# Side-chain replacements in a minibinder against UPF0102 protein HNR25_003394

The target was the Actinomycetes UPF0102 protein HNR25_003394.

Target sequence: MGTRPHRGHDTGTASSPAPAPPPRTTALGRKGEDAAAAYLARSGLRILARNWRRPEGEIDIVAGHGPTIVVAEVKTRTGLRFGSPLEAVAAAKRRRLRRLARRWAAEHGAAGRPLRIDVVCVLAPRDGRVFIRHHRGVA

Starting binder sequence: MMTDKELLQFVLNDMSKDASADAEYYKLSDGKEVFVYYSKDGKPTFDVPDDILDALKEYKEENQ

All structures and binding outcomes described here were computed, not measured.

## Round 1: glutamate 33 to aspartate

For glutamate 33 to aspartate, the prediction was that binding fell. In the binder's second strand, Glu33 had formed a salt bridge with target Arg42. Aspartate keeps the charge but is one carbon shorter, so reach may have mattered, although the variant could not be placed reliably on the target. The starting binder remained the template, the best design so far and the basis for the next round.

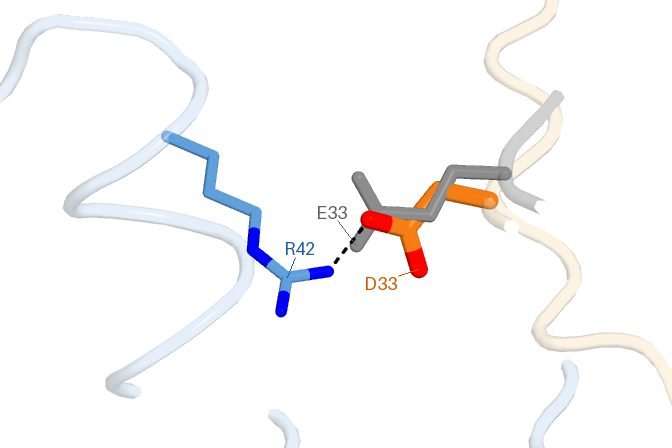
Glutamate 33 to aspartate beside target Arg42, with the old side chain gray, the new one orange and the target blue. Here and below, any dashes link polar atoms that lie close in one sampled model; some don't hold up in repeat predictions, and the text doesn't count them.

## Round 2: tyrosine 26 to glycine

Once tyrosine 26 was changed to glycine, the predicted interaction was undermined. Tyr26, in the binder's first strand, had rested against target Phe131, and the variant had no dependable bound structure. Glycine removes the ring and loosens the backbone, either of which could have been costly. The template was kept.

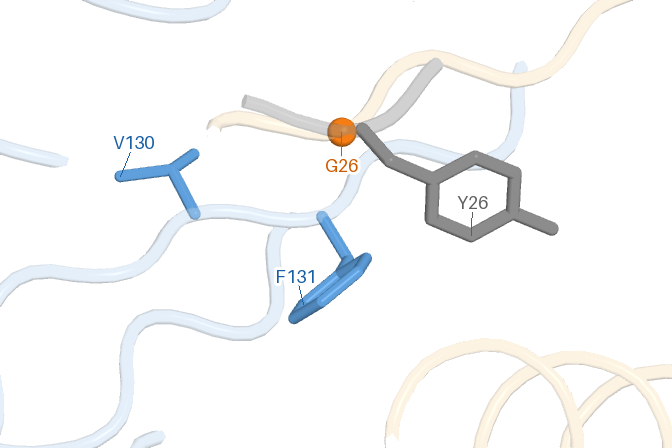
Tyrosine 26 to glycine, with target Val130 and Phe131.

## Round 3: alanine 23 to serine and glutamate 33 to arginine

Under these two replacements, predicted affinity moved downward. Binder Ala23, in the first strand, had shared a backbone hydrogen bond with target His134, while binder Glu33 had paired with target Arg42. Arginine at 33 might repel that partner, but the new complex was uncertain and the serine's effect could not be separated. Neither replacement was retained.

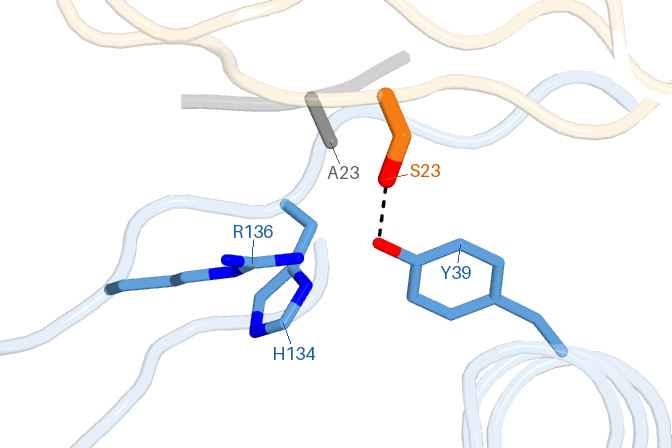
Alanine 23 to serine, with target Tyr39, His134 and Arg136.

## Round 4: aspartate 22 to proline, tyrosine 25 to arginine, glutamate 33 to aspartate and phenylalanine 35 to leucine

The prediction for this set was weaker binding. The binder's first strand had paired with the target backbone through Asp22 and Tyr25, at target His134 and Ile132 respectively. The rings of binder Tyr25 and second-strand Phe35 had both met target Tyr39.

No reliable complex emerged. Proline lacks the amide hydrogen used in strand pairing, both rings were gone, and Asp33 had already been unfavorable alone, so several causes were plausible. The template stood.

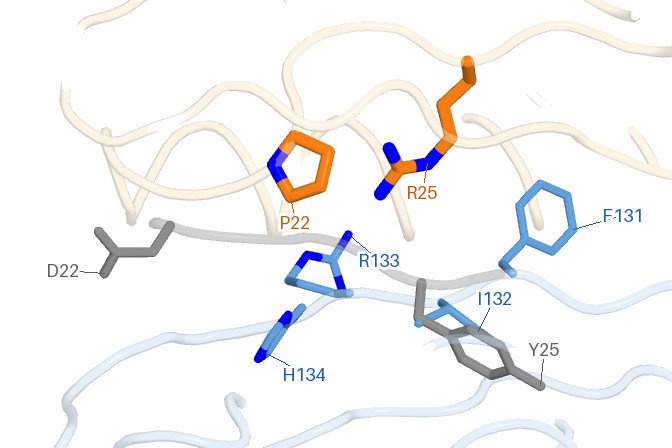
Tyrosine 25 to arginine and aspartate 22 to proline near target Phe131 through His134, with the old binder laid onto the new pose.

## Round 5: aspartate 22 to serine, glutamate 24 to tryptophan, phenylalanine 46 to tyrosine and isoleucine 52 to leucine

Once these replacements were made, the predicted interaction was strengthened. In the binder's first strand, Ser22 preserved aspartate's hydrogen bonds to the backbone of target His134 and Arg136. Binder Trp24 gave up glutamate's salt bridge with target Arg133 but still lay against it, an arrangement that can suit an aromatic ring and a cation. Binder positions 46, in the third strand, and 52, in the second helix, had no lasting target contact before or after.

Elsewhere, binder Phe10 and Asp14 gained contact with target Leu123 and Phe82 respectively, while binder Lys27 and Ser29 parted from target Val130 and Arg129. No single replacement could be credited, and all four entered the template.

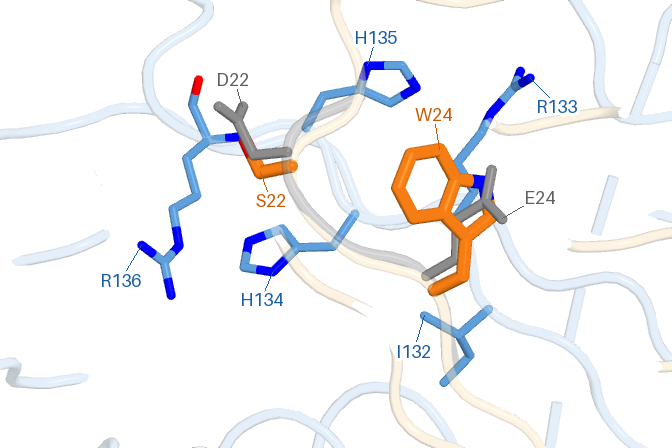
Aspartate 22 to serine and glutamate 24 to tryptophan, with target Ile132 through Arg136.

## Round 6: tyrosine 26 to phenylalanine

Under tyrosine 26 to phenylalanine, predicted affinity moved sharply upward. Either ring at this first-strand position lay against target Phe131, so the contacts did not explain the gain. Losing the hydroxyl may have made the ring easier to bury beside a nonpolar partner. This variant became the template.

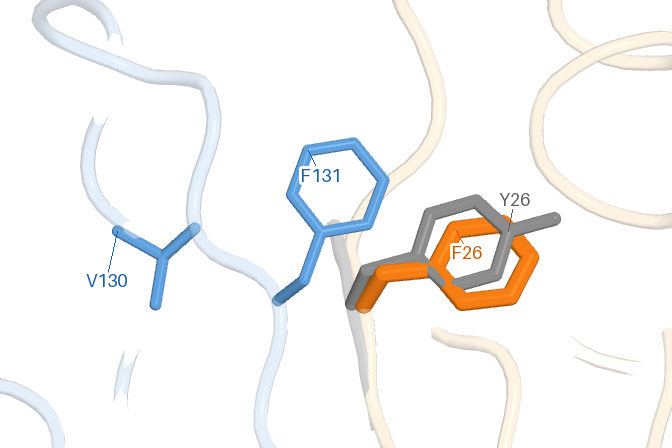
Tyrosine 26 to phenylalanine, with target Val130 and Phe131.

## Round 7: alanine 21 to isoleucine and phenylalanine 26 to tyrosine

For this pair, the prediction was that binding rose. In the loop before the binder's first strand, Ala21 had touched target Arg133, and the larger Ile21 reached target His135 as well. The restored binder Tyr26 stayed against target Phe131. Binder Trp24 gained contact with target Leu123 and Phe131, while binder Phe10 left Leu123.

Both replacements were carried forward. The new template differed from that of round 5 only by Ile21, which tied the gain over that design to isoleucine, probably through broader packing. It did not show that tyrosine was preferable at 26.

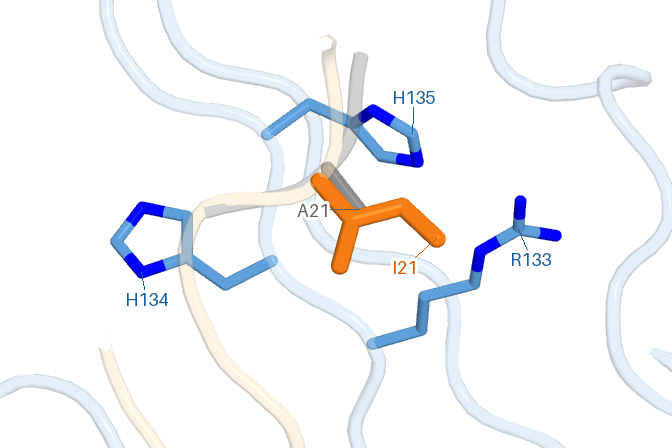
Alanine 21 to isoleucine, with target Arg133, His134 and His135.

## Round 8: aspartate 4 to asparagine, phenylalanine 10 to valine, serine 22 to asparagine and tryptophan 24 to proline

Once this set was introduced, the predicted interaction was severely undermined. In the binder's first helix, Asp4 had by now no stable partner, and Phe10 had met target Phe82. Binder Ser22 had bonded to the target backbone, and binder Trp24 had spanned target Phe82, Leu123, Phe131, Ile132 and Arg133. Proline probably removed that broad contact and distorted the strand, but the new structure was unreliable and no cause was isolated. The template was unchanged.

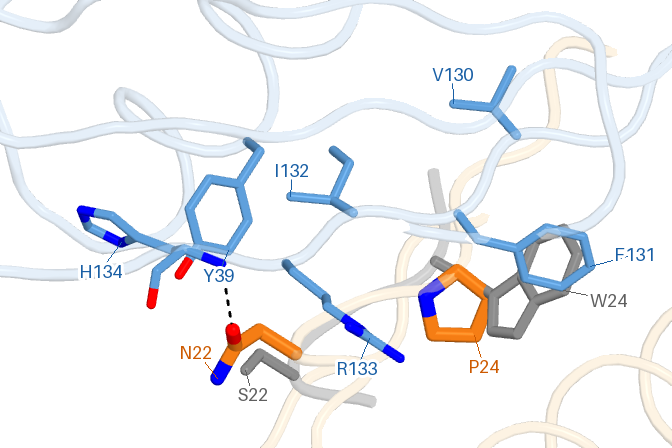
Serine 22 to asparagine and tryptophan 24 to proline near target Tyr39 and Val130 through His134, with the old binder laid onto the new pose.

## Round 9: phenylalanine 10 to glutamine, aspartate 14 to glutamate, tryptophan 24 to glutamine and tyrosine 26 to serine

Under these replacements, computed affinity dropped steeply. Binder Phe10, Trp24 and Tyr26 had together covered target Phe82, Leu123 and Phe131, and Asp14 in the binder's first helix had formed a salt bridge with target Arg133. The variant found no convincing binding position. Polar side chains presumably suited the nonpolar patch poorly, while the effect of the longer acid remained unknown. The set was discarded.

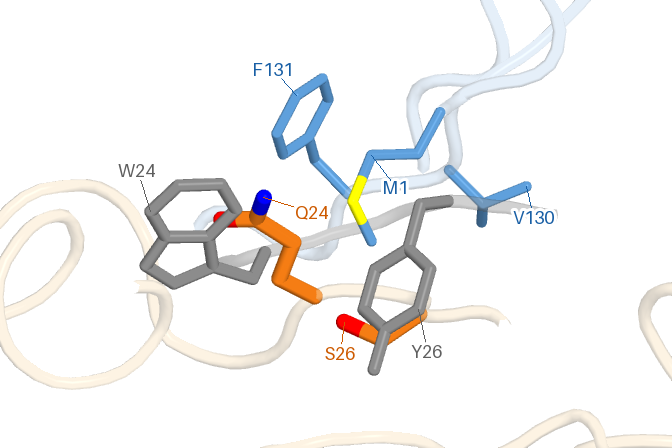
Tryptophan 24 to glutamine and tyrosine 26 to serine near target Met1, Val130 and Phe131, with the old binder laid onto the new pose.

## Round 10: leucine 7 to methionine, aspartate 14 to glutamine, serine 20 to tyrosine and tyrosine 25 to aspartate

The prediction for this combination was much weaker binding. From the binder's first helix, Leu7 had touched target Phe131 and Asp14 had paired with target Arg133. Binder loop residue Ser20 had hydrogen-bonded to target His135, and binder Tyr25 had lain against target Tyr39, Arg42 and Ile132. The new contacts could not be trusted. Losing the charge at 14, crowding position 20 or removing the ring at 25 could each have contributed. The template was kept.

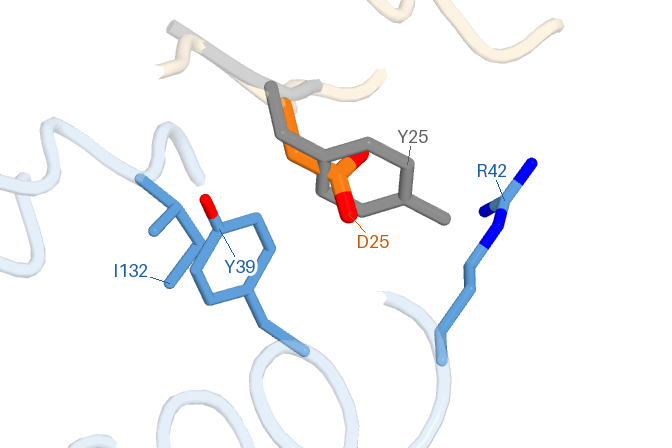
Tyrosine 25 to aspartate, with target Tyr39, Arg42 and Ile132.

## Round 11: isoleucine 21 to tryptophan and serine 22 to histidine

Once both were made, the modelled interaction was greatly weakened. Where the binder's loop entered its first strand, Ile21 had fitted against target Arg133 and His135, and Ser22 had bonded to target His134 and Arg136. Two adjacent rings may have been too bulky here, though no dependable complex was available to show it. Neither was adopted.

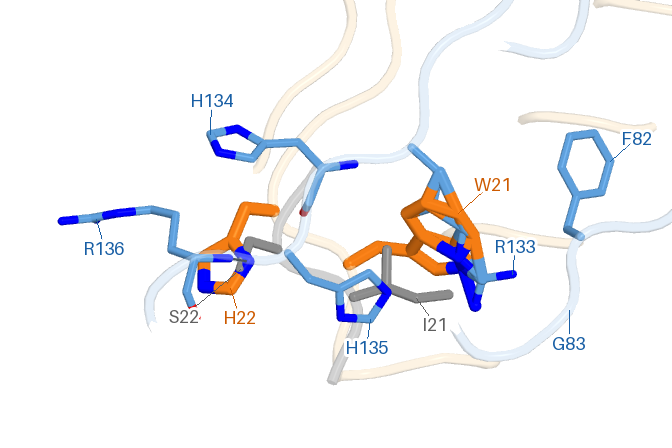
Isoleucine 21 to tryptophan and serine 22 to histidine, with target Phe82, Gly83 and Arg133 through Arg136.

## Round 12: aspartate 4 to arginine and aspartate 18 to leucine

Under this pair, predicted affinity moved far downward. In the template, helix residue Asp4 had no persistent target contact, and loop residue Asp18 only grazed target Pro85 and His135. Those contacts did not explain the loss, and the variant's placement was uncertain. A less negative binder might have been less suited to this arginine-rich site. The template stood.

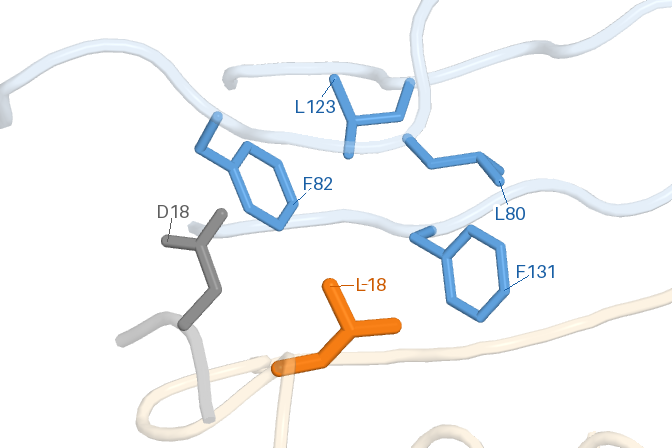
Aspartate 18 to leucine near target Leu80, Phe82, Leu123 and Phe131, with the old binder laid onto the new pose.

## Round 13: phenylalanine 10 to leucine

For phenylalanine 10 to leucine, the prediction was that binding fell sharply. Leucine still reached target Phe82 from the first helix, but the binder sat differently. Its Trp24 lost target Leu123, its Ser22 exchanged a hydrogen bond to the backbone of target Arg136 for one to His134, and its Phe35 gained contact with target Arg42. The larger, flat ring may have held the interface in alignment, and Phe10 was retained.

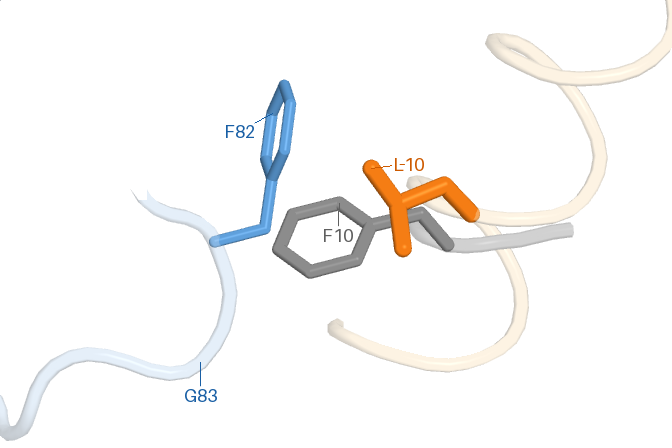
Phenylalanine 10 to leucine, with target Phe82 and Gly83.

## Round 14: leucine 7 to methionine, isoleucine 21 to valine, tyrosine 25 to leucine and glutamate 33 to methionine

Once these were in place, the predicted interaction was heavily undermined. Binder Met7 kept target Phe131 and added Phe82, but binder Val21 lost target His135. Binder Leu25 kept its contact with target Tyr39 and its backbone bond to Ile132, yet no longer packed against Arg42 or Ile132. Binder Met33 lost the salt bridge to target Arg42, and binder Ser22 switched partners as in round 13. Thinner packing and the missing charge were likely contributors, though neither was isolated. The set was dropped.

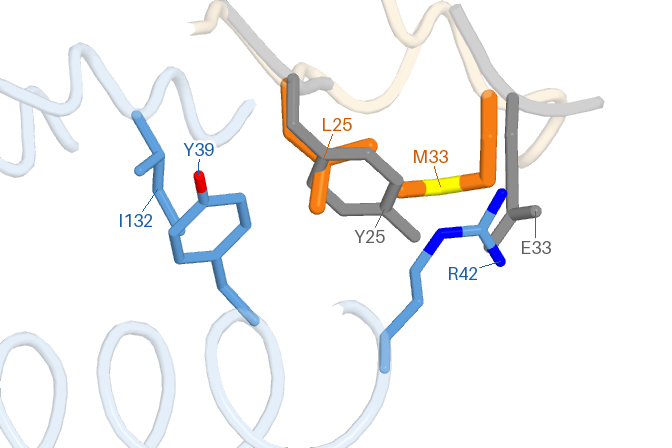
Tyrosine 25 to leucine and glutamate 33 to methionine, with target Tyr39, Arg42 and Ile132.

## Round 15: serine 22 to threonine

Under serine 22 to threonine, computed affinity moved steeply downward. Binder Thr22 kept the strand pairing with target His134 and still touched Arg136, but its hydrogen bond to the Arg136 backbone gave way to one with the His134 backbone. Binder Asp18 settled against target Pro85, while binder Phe10 and Trp24 lost target Phe82 and Leu123 respectively. The added methyl group apparently disturbed packing well beyond its own position. The template kept serine.

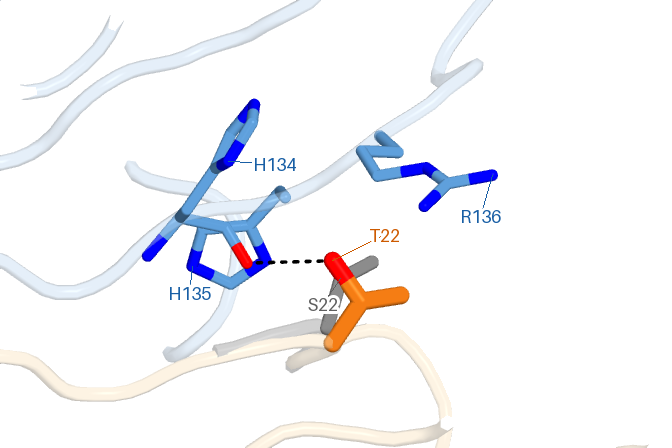
Serine 22 to threonine, with target His134, His135 and Arg136.

## Round 16: leucine 7 to phenylalanine

The prediction for leucine 7 to phenylalanine was a large fall in binding. Leu7, in the binder's first helix, had leaned on target Phe131, and the variant gave no reliable bound arrangement. A rigid ring may not have fitted a space that had accommodated leucine and, in round 14, flexible methionine. The template was unchanged.

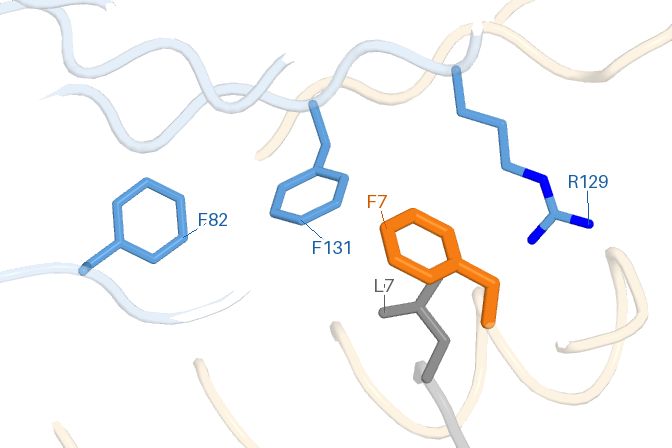
Leucine 7 to phenylalanine, with target Phe82, Arg129 and Phe131.

## The resulting design and the target's preferences

The best design was the template from round 7, with far better predicted binding than the start and a confidently modelled interface. It carried Ile21, Ser22, Trp24, Tyr46 and Leu52 as replacements.

Final binder sequence: MMTDKELLQFVLNDMSKDASISAWYYKLSDGKEVFVYYSKDGKPTYDVPDDLLDALKEYKEENQ

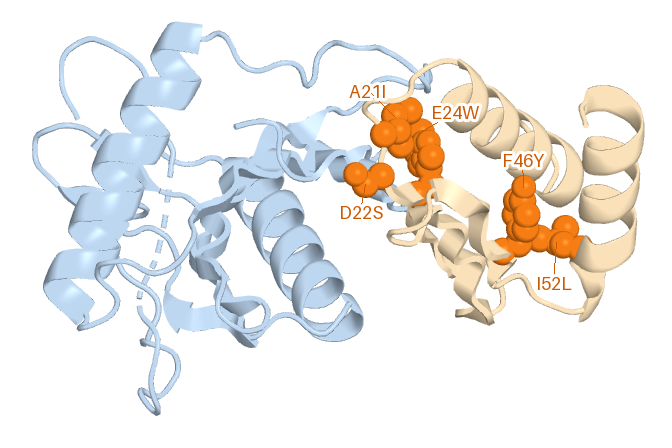
The whole final complex, with the target pale blue, the binder pale orange and the side chains that differ from the start as orange spheres.

The predictions favored a binder strand paired with the backbone of target Ile132 and His134 through binder positions 22, 23 and 25. Leading into it, the preferred design used Ser20 to hydrogen-bond with target His135, a medium-sized nonpolar Ile21 against target Arg133 and His135, and a small Ser22 bonded to the backbone of target Arg136.

Over target Phe82, Leu123 and Phe131, the predictions favored leucine at binder position 7 and aromatic rings at 10, 24 and 26. Phenylalanine outperformed tyrosine at 26 in the only direct comparison but was never combined with Ile21. Binder Tyr25 and Phe35 covered target Tyr39, and the binder's acidic Asp14 and Glu33 paired with target Arg133 and Arg42 respectively.

Single replacements in the binder argued against phenylalanine at 7, leucine at 10, threonine at 22, glycine at 26 and a shorter acid at 33. On the weaker evidence of combined replacements, the predictions also disfavored proline in the pairing strand, bulky rings at 21 and 22, polar substitutes for the interface aromatics, and the loss of acidic residues at 4, 14, 18 and 33.